The surface this nanobody covers on POP5, a mammalian protein subunit of ribonucleases P and MRP, is made of two helical regions, a short loop and a neighboring strand. It mixes hydrophobic side chains with arginines and exposed backbone.

Target sequence: MVRFKHRYLLCEVVSDDPRCRLTLEDRVLGTLVRDTIARVHGTFGAAACSIGFAVRYLNAYTGIVLLRCRKEFYRLVWSALPFITSLENKGHRYPCFLNTLHVGGTIRTCQKFLIQYNRRQLLILLQNCTDEGEREAIQKSVTKSCLLEEESAGEELSDSGGEETAEPME

Starting nanobody: QLQLVESGGGLVQAGGSMRLSCAASGSNDDDAMGWHRQAPGKQRELVAAIFEERTNADDSVKGRFTISRDNTKNTVYLQMNSLKVEDTAVYYCARNSPEPPNERYWGQGTQVTVSS

Folding the sequences together gives this model.
Amino acid sequence: MVRFKHRYLLCEVVSDDPRCRLTLEDRVLGTLVRDTIARVHGTFGAAACSIGFAVRYLNAYTGIVLLRCRKEFYRLVWSALPFITSLENKGHRYPCFLNTLHVGGTIRTCQKFLIQYNRRQLLILLQNCTDEGEREAIQKSVTKSCLLEEESAGEELSDSGGEETAEPME
Amino acid sequence: QLQLVESGGGLVQAGGSMRLSCAASGSNDDDAMGWHRQAPGKQRELVAAIFEERTNADDSVKGRFTISRDNTKNTVYLQMNSLKVEDTAVYYCARNSPEPPNERYWGQGTQVTVSS
Repeated sequence: MVRFKHRYLLCEVVSDDPRCRLTLEDRVLGTLVRDTIARVHGTFGAAACSIGFAVRYLNAYTGIVLLRCRKEFYRLVWSALPFITSLENKGHRYPCFLNTLHVGGTIRTCQKFLIQYNRRQLLILLQNCTDEGEREAIQKSVTKSCLLEEESAGEELSDSGGEETAEPME
Repeated sequence: QLQLVESGGGLVQAGGSMRLSCAASGSNDDDAMGWHRQAPGKQRELVAAIFEERTNADDSVKGRFTISRDNTKNTVYLQMNSLKVEDTAVYYCARNSPEPPNERYWGQGTQVTVSS
């Protein structure tokens, strides 16, 4: 039996307009990514994304997104993401871009990375913050943003085979 | 640090041809590279992209614009034929970093002006 392996791209949606993140939905983001892959890679990219591509997590408040794709095609997804320049929803277009923060073989390894990433970002924000109420709100927001999903019925763990392709891509 | 240098722009009459070049320091064949353009008052839009040996061009320029790469010179080209006045824009070369964090790199841009 052939085992299918996936890759998970942990990304951050960055925009100067806070309304951009408020328009984020799985459907909107999934469409944006697929369209961008098709524009960058043509019909080959579109075909590659018909198999195993999904938005697995999206937090509109933090802009954190987890994209799943097949191991064989993750470089097609990864290479297209930097060409995203805007998000369109309901007739409004918001300039934005996606940073790929980490590529992992499992959701768990992406979760571990996100916790460390958020800890670093929290320290930076707290160093620049003088308001105790603002500090508390920041800490609460960052803590909640580390949850990538509720526990699944084991589907993704079995899909990964437990193998982590830890990459020195940082 | 990655540097992208565009060249080849200028003034050309409608129906003419022009080739843009984008030289990259330390380029990697695994990277996706592309050309965007931005006309006055408009948003920057993807025109063509190349990844490995595969290329694609936006429908508005398909058949007229061709992207290619010379790996020995770490240079990407945009051949523009049958130019129209609406092709007038600043053209930017772009690529992603080869490793996360995956950041977008832009050149300074080169002006292409198509006169009627």

Residues are numbered sequentially along each chain, without an antibody numbering scheme. Every structure and binding verdict here comes from computation, not experiment. Each variant is built from and compared with the current lead, the best design so far.

## Variant 1: N56H

Q: What does N56H, in the binder's CDR2, do?

A: It is predicted to weaken binding. Binder N56 hydrogen-bonds to the backbone of target R39 and rests against target G42. With histidine, the model finds no reliable pose, perhaps because a ring fits poorly so close to the target's backbone.

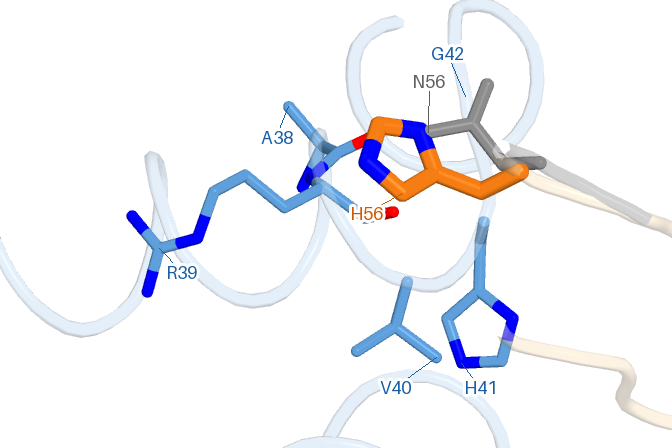
N56H overlaid on the earlier pose near target A38 to G42, with the old side chain gray, the new one orange and target residues blue. In every panel, a dashed line is a polar contact in that particular model; a bond that most other predictions lack is treated as absent in the text.

## Variant 2: N56L

Q: How does leucine fare at the same position, in N56L?

A: Predicted binding weakens again, and the complex is uncertain. Leucine is close to asparagine in size but its side chain cannot hydrogen-bond, suggesting that the amide matters.

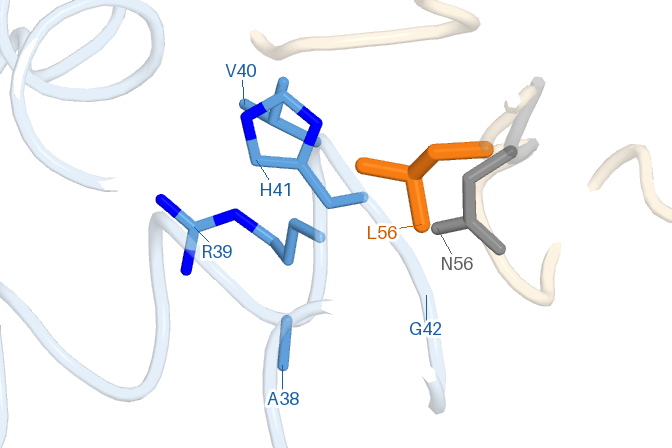
N56L overlaid on the earlier pose, beside target A38 to G42.

## Variant 3: A49Y

Q: What happens when A49Y puts an aromatic ring in CDR2?

A: The edit is predicted to weaken binding. The methyl group of binder A49 sits against target V40. The tyrosine variant cannot be placed with confidence, plausibly for lack of room.

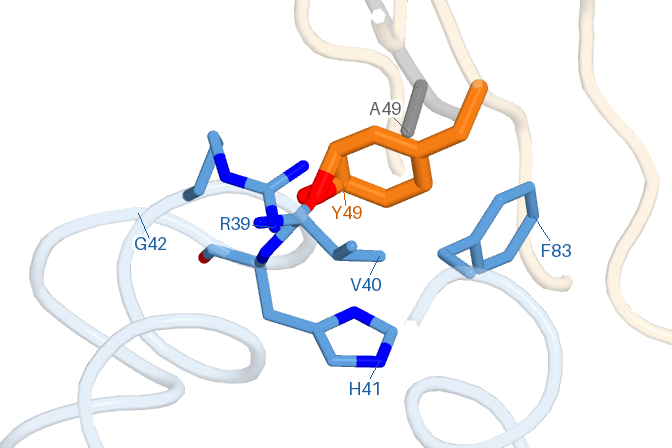
A49Y with target R39 to G42 and F83.

## Variant 4: A32K

Q: And A32K, in CDR1?

A: Binding is expected to weaken. Binder A32 lies against target S79 and F83, where a long, charged lysine may be hard to bury. No dependable pose is available to confirm this.

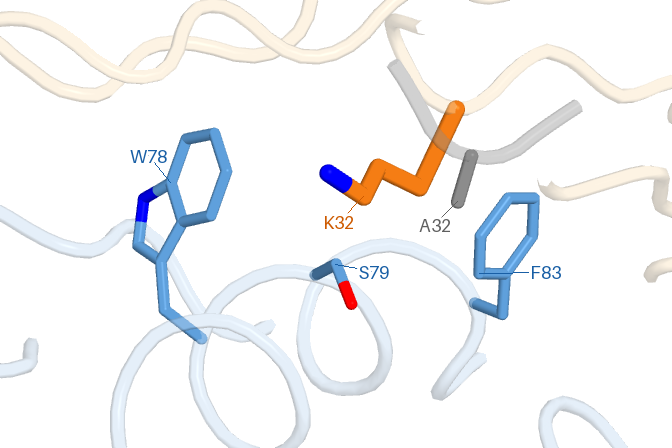
A32K with target W78, S79 and F83.

## Variant 5: F51H and N56Q

Q: What comes of pairing F51H with N56Q in CDR2?

A: Together they are predicted to weaken binding, and the pose is unresolved. Binder F51 nestles among target H41, R75, L76 and S79, and histidine offers a smaller, more polar ring. Glutamine lengthens the side chain that bonds to target R39's backbone. Either edit could be responsible.

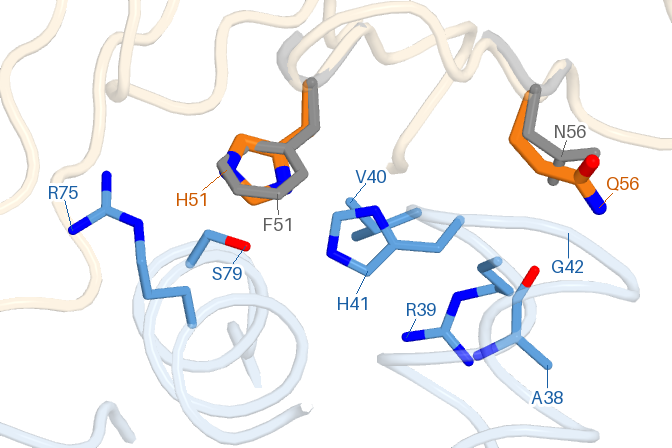
F51H and N56Q overlaid on the earlier pose, with target A38 to G42, R75 and S79.

## Variant 6: N96A

Q: What does trimming a CDR3 side chain with N96A do?

A: It is predicted to strengthen binding greatly. Binder N96 touches target P82, whereas alanine meets both P82 and F83. Elsewhere, binder P98 gains contact with target W78, binder W106 reaches target T85, and binder N102 hydrogen-bonds to target T100's backbone. Asparagine may suit this hydrophobic patch poorly, so that replacing it lets the loop settle. N96A joins the current lead.

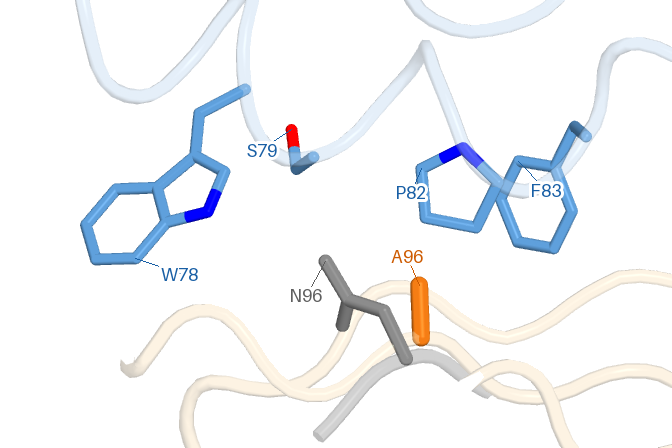
N96A with target W78, S79, P82 and F83.

## Variant 7: R54D

Q: How does reversing a CDR2 charge with R54D play out?

A: Modelled binding weakens. Binder R54 leans on target F44, while aspartate keeps no consistent contact, possibly because it is too short to reach.

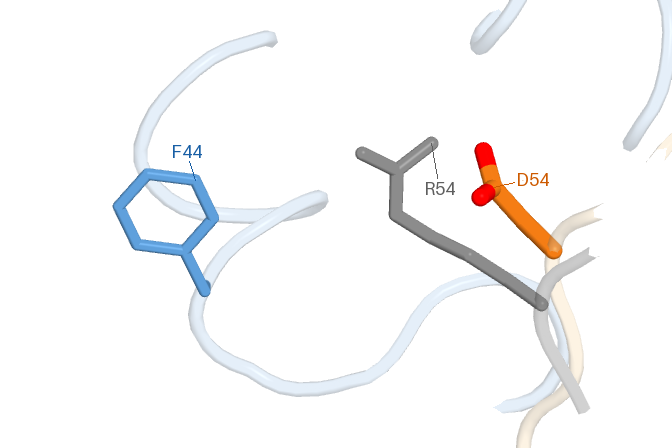
R54D beside target F44.

## Variant 8: R54Y and T55H

Q: What about R54Y together with the adjacent edit T55H?

A: The pair is predicted to strengthen binding. Binder Y54 trades arginine's contact with target F44 for target H41, G45 and L76. Binder H55 only grazes target V40, H41 and G42, where threonine has no stable contact.

Binder N56 and R104 gain hydrogen bonds to the target backbone at A38 and P82, respectively, although the contacts of binder N102, R104 and W106 with target T100, F97 and T85 drop away. Tyrosine's packing looks the likelier contributor, but neither edit is tested alone. Both carry forward.

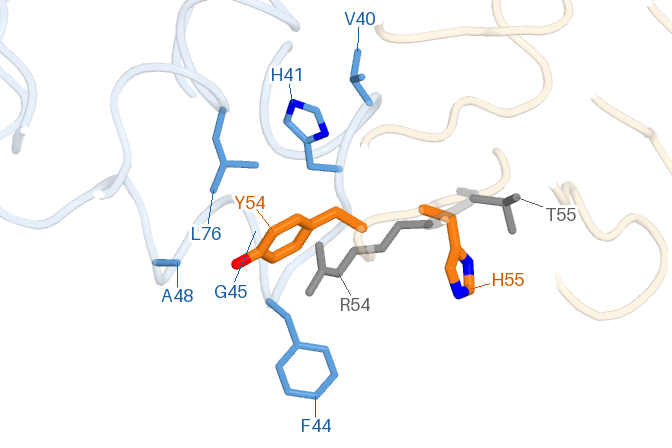
R54Y and T55H with target V40, H41, F44, G45, A48 and L76.

## Variant 9: F51E

Q: What if F51E replaces a CDR2 ring with an acid?

A: This is predicted to weaken binding sharply. Glutamate hydrogen-bonds to target H41 and S79 but gives up phenylalanine's packing against target R75 and L76. Binder E52 also loses its salt bridge to target R75, while binder D58 gains one to target R39. The new polar contacts apparently cannot repay the loss of a well-packed ring.

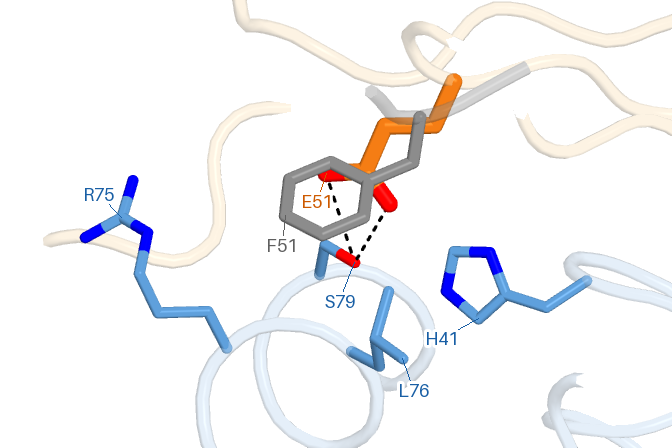
F51E among target H41, R75, L76 and S79.

## Variant 10: D30F and G34E

Q: How do the CDR1 edits D30F and G34E fare together?

A: Predicted binding weakens greatly, with no trustworthy pose. D30F removes the charge behind a salt bridge to target R75, and G34E adds a charged side chain where glycine makes no lasting contact. Their effects cannot be separated.

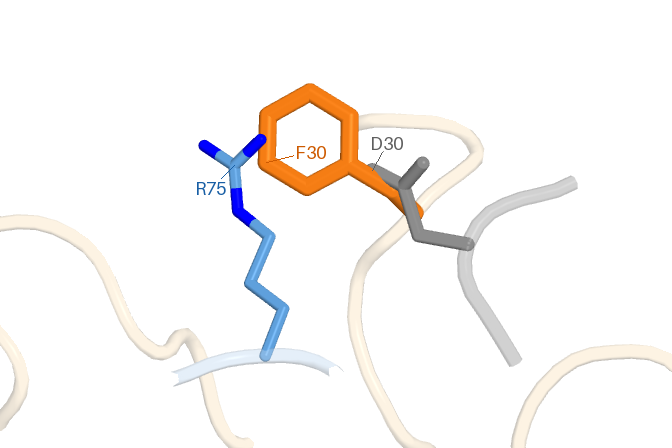
D30F beside target R75.

## Variant 11: P100Y

Q: What does P100Y change in CDR3?

A: It is predicted to weaken binding. Binder P100 brushes target W78, T100 and L101, but tyrosine holds no steady contact, and binder E99 slips off target W78. Proline's rigidity may help shape the loop for its neighbors.

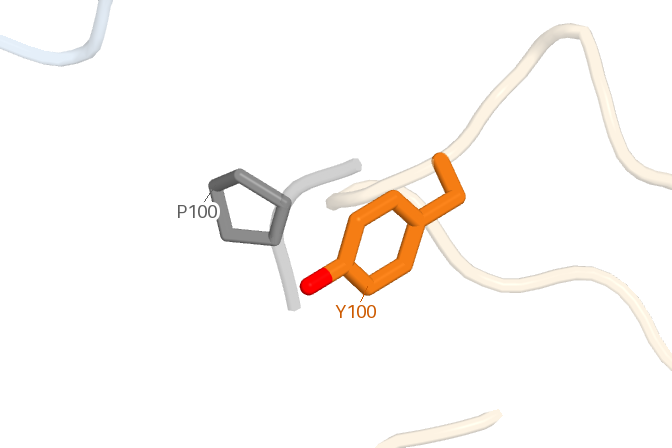
P100Y, with the old binder laid onto the new pose and no target residue near enough to draw.

## Variant 12: F51P

Q: What is the effect of F51P in CDR2?

A: A large weakening is predicted, and the model cannot settle on a complex. Proline lacks the aromatic ring that spans target H41, R75, L76 and S79, and it may also distort the binder's backbone.

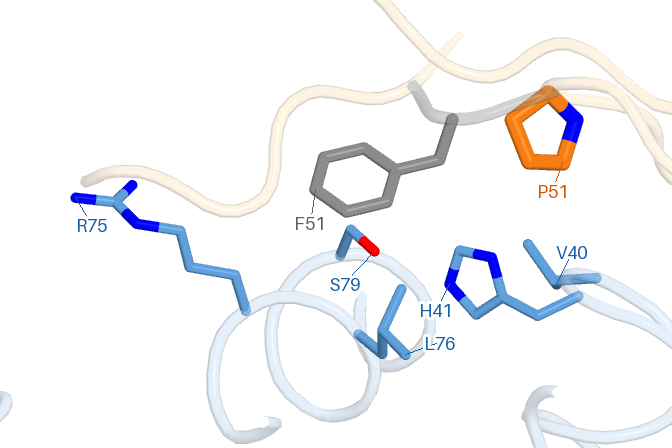
F51P with target V40, H41, R75, L76 and S79.

## Variant 13: G34I

Q: What happens when G34I adds a branched side chain to CDR1?

A: Binding is predicted to weaken substantially. Unlike glycine, isoleucine reaches target F83, but binder L46 loses its own contact with that ring. Binder N56 loses its bond to target A38, and binder N102 leaves target P82. The added bulk may push the partners out of alignment.

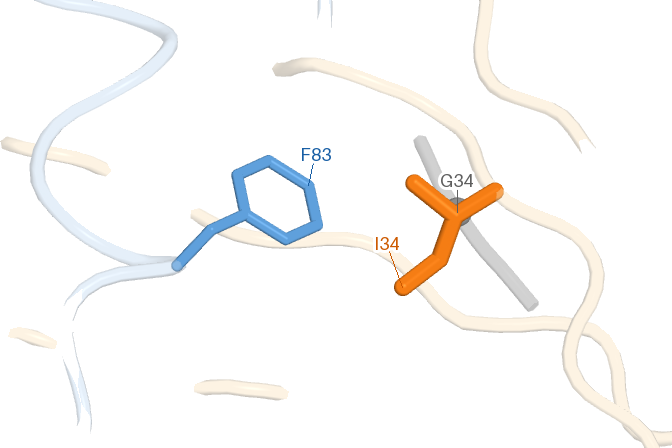
G34I beside target F83.

## Variant 14: F51N and N56Q

Q: How does CDR2 respond to F51N combined with N56Q?

A: The combination is predicted to weaken binding greatly, leaving the pose in doubt. Binder position 51 loses its ring, and glutamine may overshoot the backbone of target A38 and R39, to which binder N56 bonds in the current lead. Each edit's share is unknown.

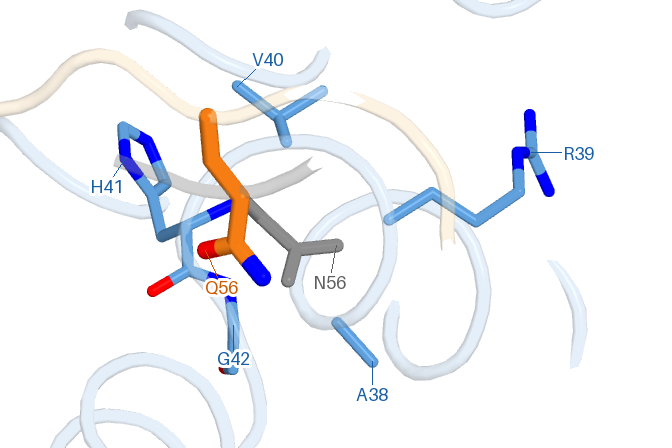
N56Q beside target A38 to G42.

## Variant 15: A96H

Q: What does A96H do in CDR3?

A: It is predicted to strengthen binding. Histidine touches target P82 and F83 just as alanine does, so its own contacts do not explain the gain. Nearby, binder N102 leaves target P82 and regains its bond to target T100's backbone, while binder R104 meets target F97 and hydrogen-bonds to target N99. The ring may pack better than a methyl or an amide and steer CDR3 toward the strand. A96H is kept.

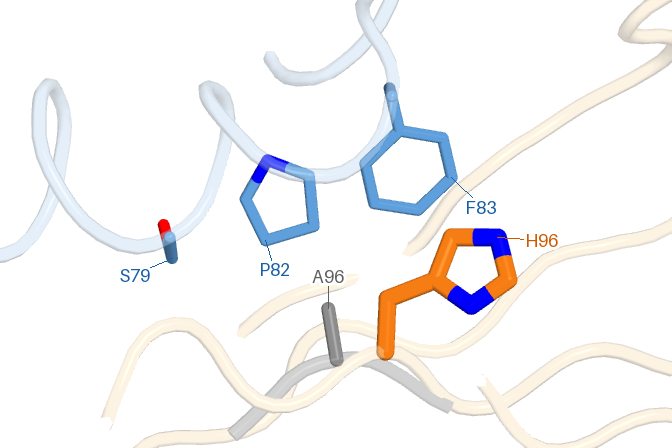
A96H with target S79, P82 and F83.

## The resulting design

The best design carries R54Y, T55H and N96H relative to the start, and is predicted to bind far more strongly, with a confidently modelled interface.

Final sequence: QLQLVESGGGLVQAGGSMRLSCAASGSNDDDAMGWHRQAPGKQRELVAAIFEEYHNADDSVKGRFTISRDNTKNTVYLQMNSLKVEDTAVYYCARHSPEPPNERYWGQGTQVTVSS

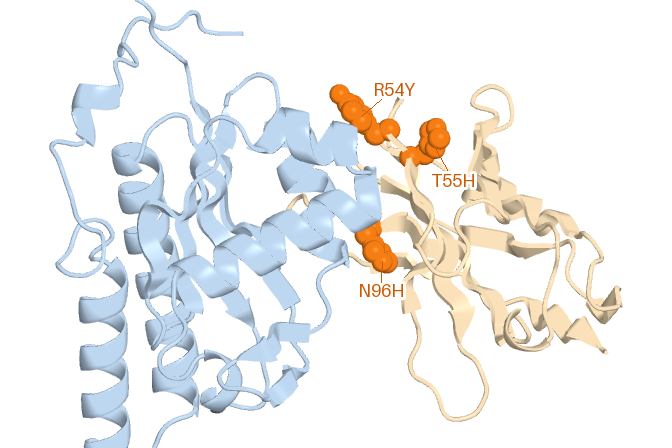
The final complex, with the target pale blue, the binder pale orange and side chains that differ from the start as orange spheres.

## What POP5 wants from a binder

The predictions favor rings against the target's helices: binder F51 among target H41, R75, L76 and S79, binder Y54 (tested only with H55) beside target H41, G45 and L76, and binder H96 on target P82 and F83. Around target V40 and F83, they favor small residues, namely binder A32, G34 and A49.

Polar contacts frame this modelled core. The short amide of binder N56 bonds to the backbone of target A38 and R39, acidic binder D30 and E52 pair with target R75, and binder N102 and R104 reach the target strand at T100 and N99.

The computed results argue against removing phenylalanine from binder position 51, replacing its N56, crowding its small positions, placing aspartate at 54 or trading its P100 for tyrosine.